User: My target is tetratricopeptide repeat protein 28 from Pleocyemata, possibly just one domain of it.

Target sequence: MSSLRAISVAAVTPSRTGAADAVSYMQQDLAVAKSLGDIAGECRAHGNLGSAYFSKGNYKEALTSHRYQLVLAMKCKDTQAAASALTSLGKWTQ

Starting minibinder, 74 residues: DKEEELRKVREKYAKRLAKILAMISKLAEKMEAGDEDDDEDEEEIEEILEKFLKSYEKLVEKYLKDLEKIEKRD

Modelled complex:
């Protein structure tokens, strides 16, 4: 029997200071997109952040994120991303 | 009584929120339709759009505050 079957050792190396959550990963995606000059990736990251914030009830942060999503979508001439951002901004008109 | 107050708050804000959002949508269409040779116009439209978006955000914050005040009253 081999002792090399210590299968999830790397998976059990926990971080006590911050459990990974969806917002934290999306903020990392945003930072990477910014460092690469990837405007479309930046736009998508803001859209994901906005949706995550809305689900948490963080409406101020959701509004800010979807504002950035819309502005970047328009700079990229991405009609679908702009429509998505406008739909998200419309959540409060209901 | 509480439900009617909530309805009045929703009516108070609904038209204005939708109106600002419609103006935002119209500016977005103009920016998408603009040609690249008009960079100065595009920058101006973007600046106006940011002002409308901030106004929209402020109005949503007021709307949510007014709803919360009513929901917390007993």
């Amino acid at each position: 029997m081999s002792s090399l079957r210590a299968i999830s050792v790397a998976a059990v190396t926990p971080s006590r200071t911050g459990a990974a959550d969806a917002v934290s990963y999306m903020q990392q995606d945003l930072a990477v997109a910014k460092s690469l000059g990837d405007i479309a990736g930046e736009c998508r990251a803001h859209g994901n952040l906005g949706s995550a914030y809305f689900s948490k009830g963080n409406y101020k942060e959701a509004l800010t994120s979807h504002r950035y999503q819309l502005v970047l979508a328009m700079k990229c001439k991405d009609t679908q991303a702009a429509a998505s951002a406008l739909t998200s901004l419309g959540k409060w008109t209901q | 009584d509480k439900e009617e107050e909530l309805r009045k708050v929703r009516e108070k804000y609904a038209k204005r929120l939708a109106k600002i959002l419609a103006m935002i949508s119209k500016l977005a269409e103009k920016m998408e339709a603009g040609d690249e040779d008009d960079d100065e116009d595009e920058e101006e439209i973007e600046e106006i759009l940011e002002k409308f978006l901030k106004s929209y955000e402020k109005l949503v914050e007021k709307y949510l505050k007014d709803l919360e005040k009513i929901e917390k009253r007993d």

What is the site like?

Advisor: It is mostly helical. The target's L63, L70, V71, M74, L86, L89 and W92 offer nonpolar surface, alongside positively charged R67, K75 and K77. Two binder helices lie against it. All structures and outcomes here are computed predictions rather than experimental measurements.

User: If the binder's E57→L variant were made, would it lose grip on the target?

Advisor: Yes, its predicted grip would loosen greatly. On helix 2, E57 rests against the target's L63 and forms a salt bridge with R67. Leucine cannot pair with that charge, which may be part of why the variant has no reliable placement.

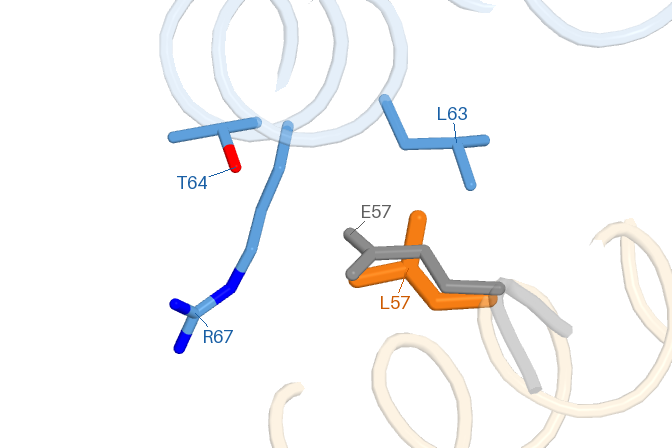
E57→L beside target L63, T64 and R67, with the old side chain gray, the new one orange and target residues blue. Throughout, dashed lines are the polar contacts of just the one model drawn; the text goes by what most predictions agree on, which may be fewer bonds.

User: What happens to affinity with L17→F/G34→D/Y56→H/V60→A?

Advisor: Predicted affinity falls. On helix 2, H56 hydrogen-bonds to target R67 but gives up tyrosine's contacts with L63, L89 and T93. A60 keeps target W92 but loses L63. F17 on helix 1 meets target W92 and T93 more fully, while loop residue D34 has no stable contact. Lost packing along helix 2 may be the cost, though no substitution is isolated.

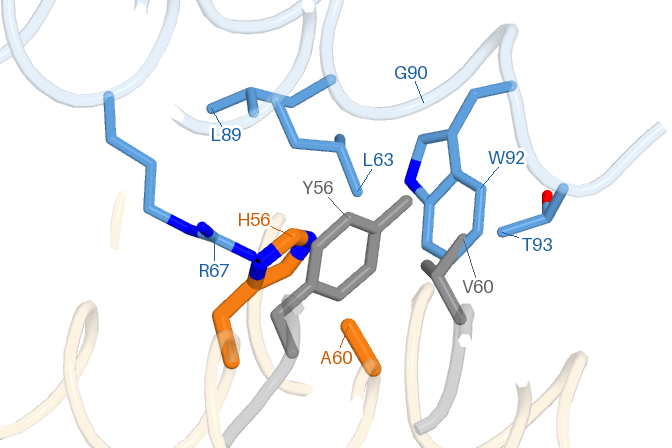
Y56→H/V60→A among target L63, R67, L89, W92 and T93.

User: How would E46→M change the interaction?

Advisor: It is predicted to strengthen it, making this variant the incumbent, the design that further substitutions build on. On helix 2, E46 touches target V71 and forms a salt bridge with K75; methionine lies against V71, M74 and K75. An uncharged side chain seems to suit this partly nonpolar patch better.

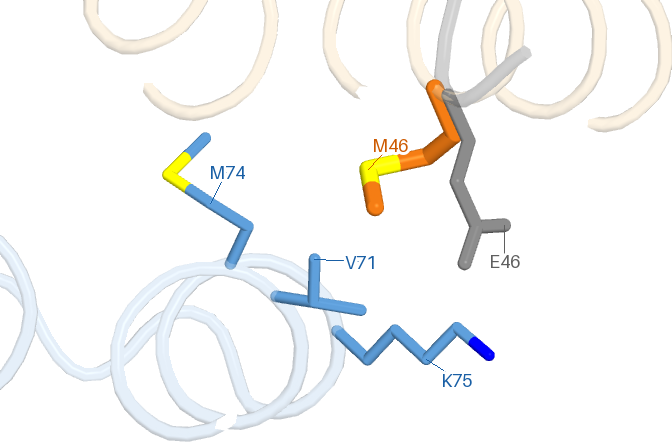
E46→M beside target V71, M74 and K75.

User: Tell me whether A18→N affects binding.

Advisor: It seems to: modelled binding weakens. A18 on helix 1 only grazes target T93, whereas asparagine hydrogen-bonds to it. Elsewhere, binder L17 loses target W92 and binder L49 regains target M74. These contacts don't clearly explain the decline.

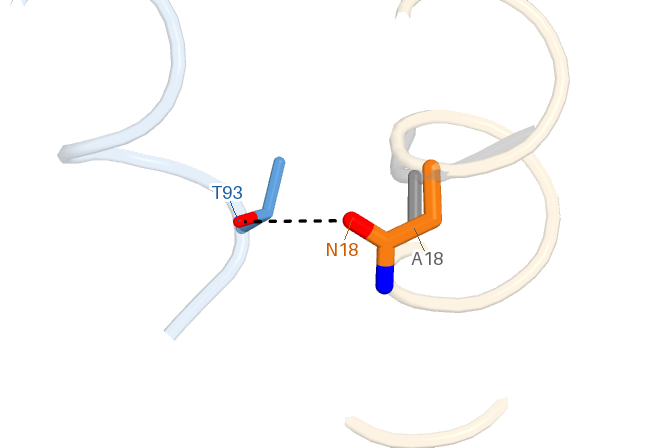
A18→N beside target T93.

User: Would I24→L loosen the binder's grip?

Advisor: Yes, sharply, in the prediction. I24 on helix 1 brushes target L70 and L86, and with leucine the binder cannot be placed with confidence. Such light contacts don't explain so large an effect from moving a side-chain branch.

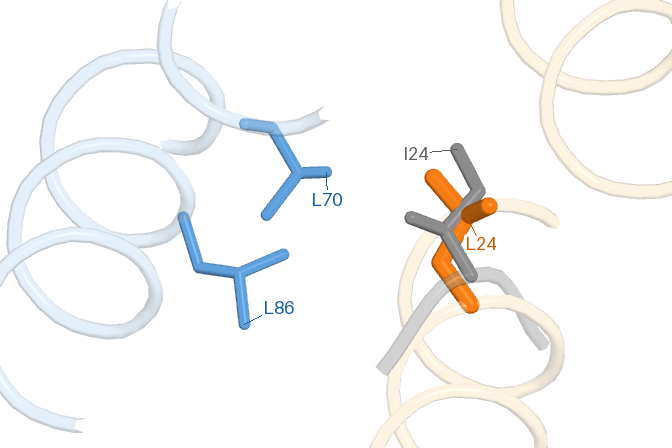
I24→L near target L70 and L86, with the variant laid onto the earlier design's pose.

User: What happens to affinity when E57→D is introduced?

Advisor: Computed affinity falls steeply. Aspartate keeps the salt bridge with target R67 but loses L63, and binder M31 and M46 both lose target M74, despite some gains along helix 1. Taken with the leucine result, this suggests that position 57 needs glutamate's reach as well as its charge.

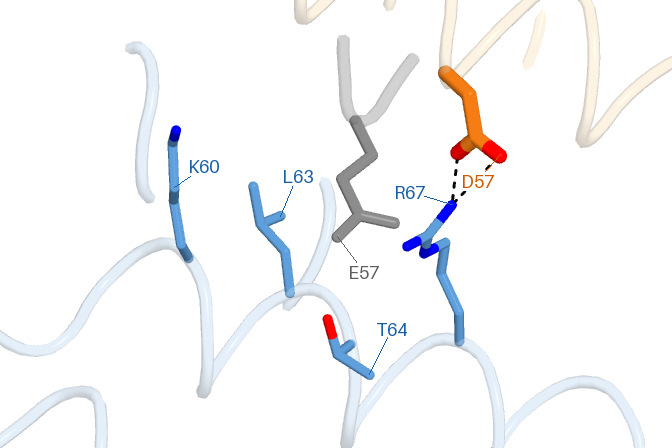
E57→D beside target K60, L63, T64 and R67.

User: How would S25→A/A28→S/E32→Q/E50→S change the interaction?

Advisor: It likely wouldn't, by the prediction, so the incumbent stays. On helix 1, A25 sits more snugly against target L86, while S28 and Q32 preserve contact with target M74 and T79, respectively. On helix 2, S50 loses glutamate's contact with target V71. These changes may be individually mild or may cancel.

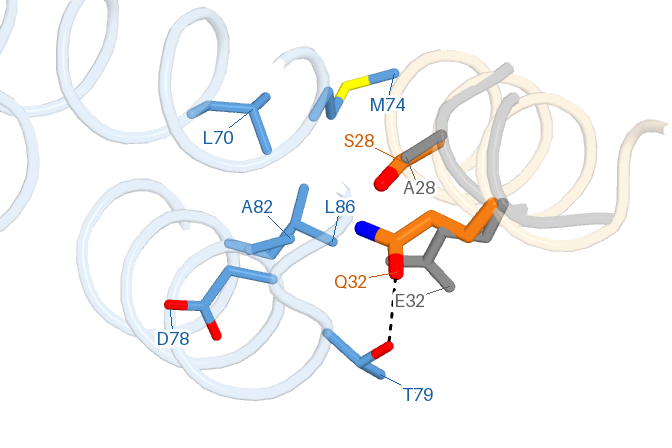
A28→S/E32→Q near target M74, T79, A82 and L86.

User: Does V60→Y affect binding?

Advisor: It appears to: predicted binding weakens. Tyrosine keeps valine's contacts with target L63 and W92 and adds Y59, while binder L17 shifts from target W92 to T93. The ring may disturb the fit around that tryptophan, though the contacts leave the cause uncertain.

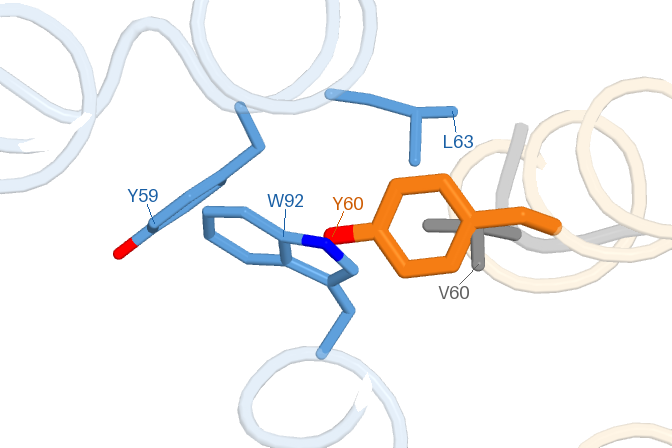
V60→Y beside target Y59, L63 and W92.

User: If the E32→A variant were made, would it lose grip?

Advisor: No, its modelled grip would tighten, and it becomes the incumbent. E32 leans on target T79, which alanine scarcely reaches. Binder L49 regains target M74, while binder E50 and L53 lose target V71 and L70. A small side chain may let the helices settle differently, but the contacts offer no clear explanation.

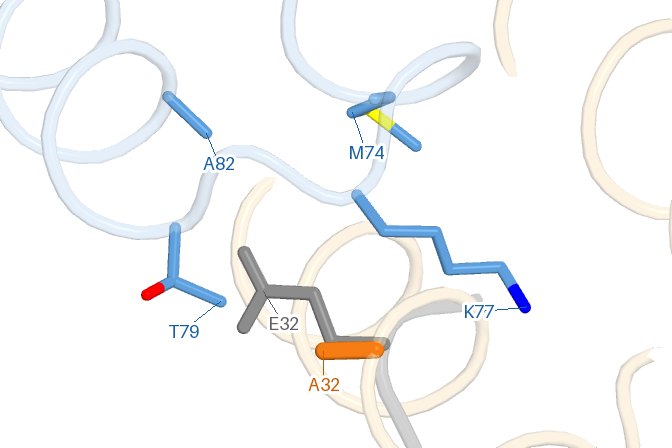
E32→A near target M74, K77, T79 and A82.

User: What happens to affinity with E36→Q/M46→H/L53→E/E57→R?

Advisor: Expected affinity plunges, and no dependable binding arrangement emerges. In the incumbent, loop residue E36 skims target K77, M46 covers target V71, M74 and K75, and L53 and E57 meet target R67. Arginine at 57 would face a like charge, a plausible problem, but the other substitutions could share the blame.

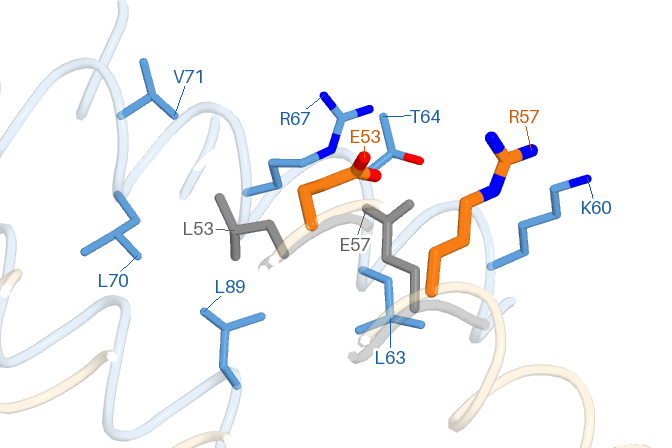
L53→E/E57→R near target L63, R67, L70 and V71, with the variant laid onto the earlier design's pose.

User: How would A18→N/G34→A/L49→A/Y63→K change the interaction?

Advisor: It is expected to strengthen it, and all four enter the incumbent. On helix 2, binder Y63 lies against target W92, whereas lysine hydrogen-bonds to the backbone of W92 and Q94, as suits its flexible, amine-tipped chain. Loop residue A34 turns a glancing contact with target K77 into a backbone hydrogen bond. N18 settles against target T93, A49 retains target M74, and binder R10 gains target Q94. No single substitution earns the credit, and A18→N alone is unfavorable in the earlier design.

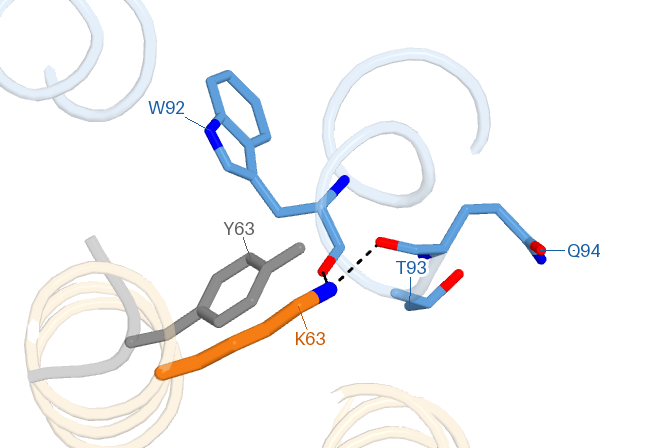
Y63→K beside target W92, T93 and Q94.

User: Tell me whether M46→Q affects binding.

Advisor: It doesn't appear to in the prediction, so methionine stays. Glutamine keeps contact with target K75 and trades packing against V71 and M74 for a hydrogen bond to V71's backbone. Both side chains are long, flexible and uncharged, which may be what matters here.

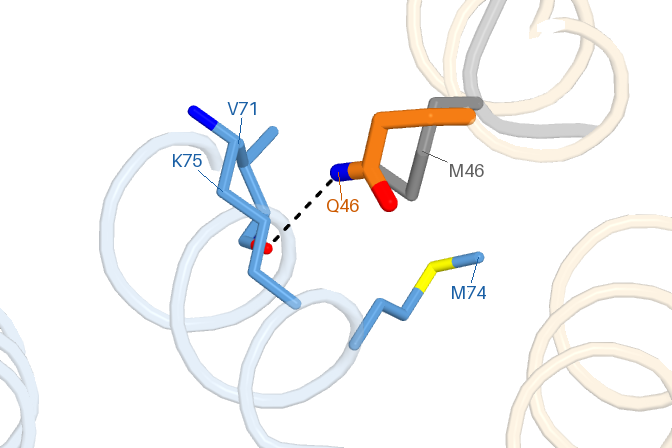
M46→Q beside target V71, M74 and K75.

User: Would A32→D/A34→N/E42→R/K63→N cost the binder its grip?

Advisor: Yes, its predicted grip would loosen greatly. E42 on helix 2 forms a salt bridge with target K77, and arginine puts a positive charge there instead. N34 loses the backbone hydrogen bond to that lysine, and N63 loses those to target W92 and Q94. D32 does gain a hydrogen bond to target T79. Repulsion and lost bonds probably outweigh it, though their shares cannot be separated.

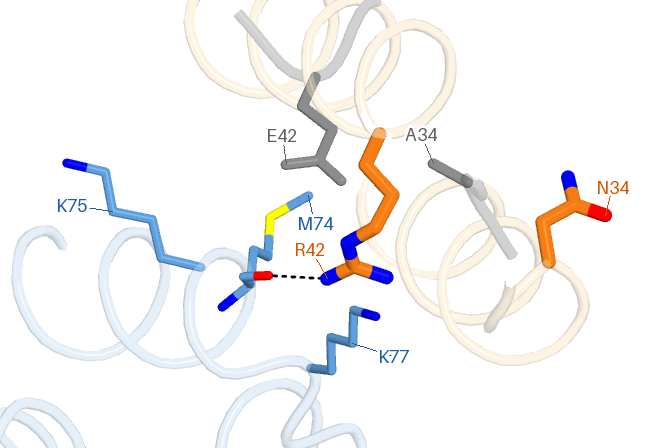
A34→N/E42→R near target M74, K75 and K77.

User: What does E36→D do to affinity?

Advisor: Computed affinity holds steady, and the incumbent keeps E36. Glutamate hardly meets target K77, while aspartate forms a salt bridge with it. Binder E42 already pairs with that lysine, so another partner may add little.

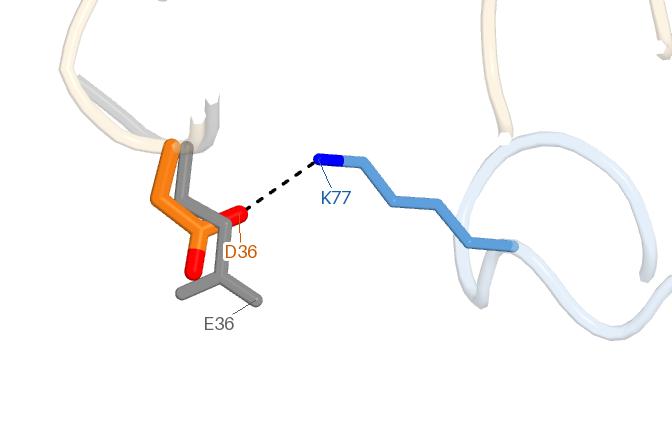
E36→D beside target K77.

User: How would S25→A alone change the interaction?

Advisor: No change is predicted, so serine stays. Either side chain only brushes target L86, suggesting that the hydroxyl matters little here.

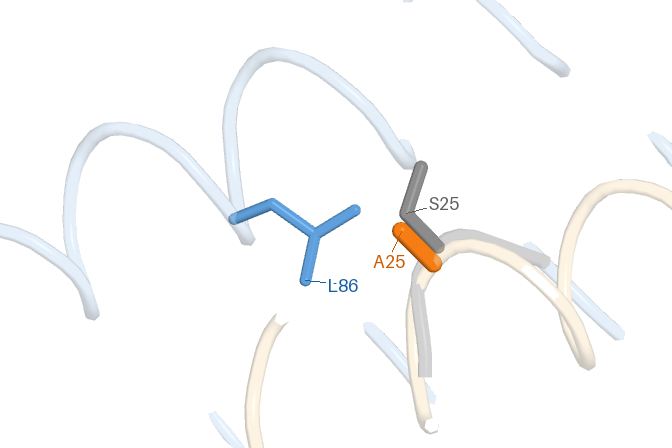
S25→A beside target L86.

User: Does L21→V/A28→Y/M31→I/I45→M affect binding?

Advisor: It seems to: modelled binding weakens severely. On helix 1, V21 loses leucine's contact with target L89, and I31 scarcely reaches target M74, which methionine rests against. M45 on helix 2 loses a faint contact with that same residue. Y28 keeps target M74, adds A82 and hydrogen-bonds to T79, but binder A34 loses its bond to target K77. Shorter branched side chains and a bulky ring may together spoil the fit.

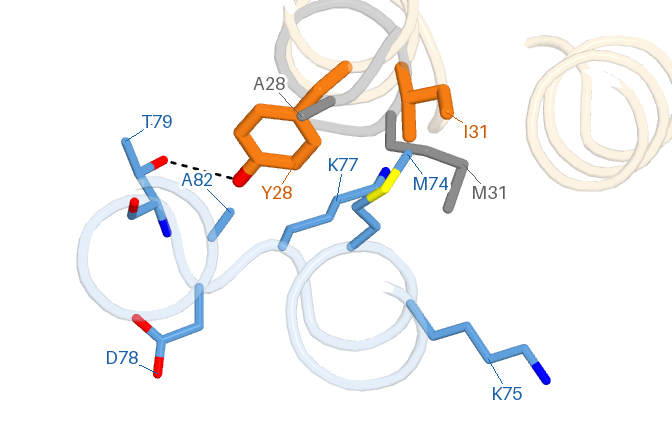
A28→Y/M31→I near target M74, K77, T79 and A82.

User: If I24→L were made in the present incumbent, would it lose grip?

Advisor: No, its predicted grip stays about the same, and isoleucine is kept. I24 now rests against target L86; leucine reaches both L86 and L70. The contrast with the earlier steep loss suggests that this substitution's effect depends on the surrounding design.

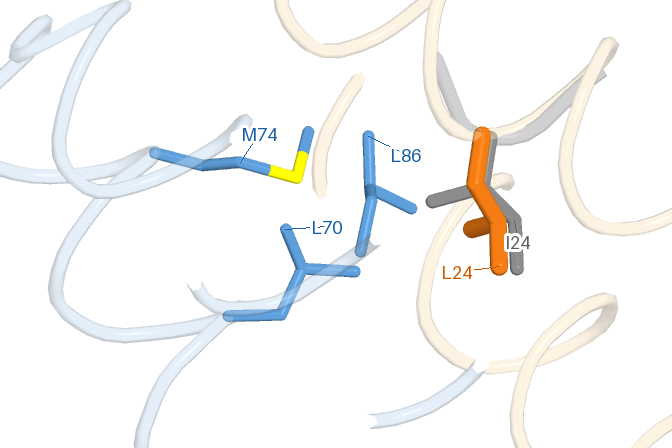
I24→L beside target L70, M74 and L86.

User: Which design comes out best, and what does this target want from a binder?

Advisor: The best carries A18→N/E32→A/G34→A/E46→M/L49→A/Y63→K. It is predicted to bind far better than the start, with a confidently modelled interface.

Final sequence: DKEEELRKVREKYAKRLNKILAMISKLAEKMAAADEDDDEDEEEIMEIAEKFLKSYEKLVEKKLKDLEKIEKRD

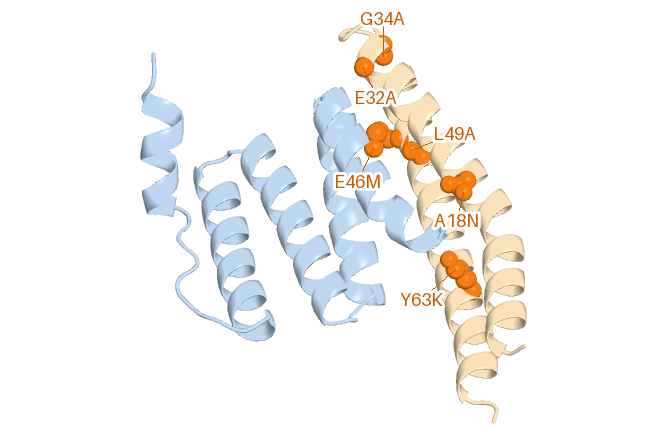
The final complex, with the target pale blue, the binder pale orange and side chains that differ from the start as orange spheres.

The predictions favor a nonpolar center: binder L21 and Y56 against target L89, binder A28 and M31 against target M74, binder L53 against target R67 and L70, and binder V60 against target L63 and W92. They prefer a long, uncharged side chain at binder position 46, either methionine or glutamine, and alanine over glutamate at 32.

Around that center, they favor glutamates at binder positions 57 and 42, facing target R67 and K77. Hydrogen bonds from binder A34 to target K77 and from binder K63 to the target's terminal backbone also look useful, although the evidence for 34, 42 and 63 comes from combined substitutions.

They argue against shortening E57 or replacing it with leucine, enlarging V60 to tyrosine and, less directly, thinning the central packing or facing the target's basic residues with positive charges. An added hydrogen bond or salt bridge does not by itself ensure better predicted binding.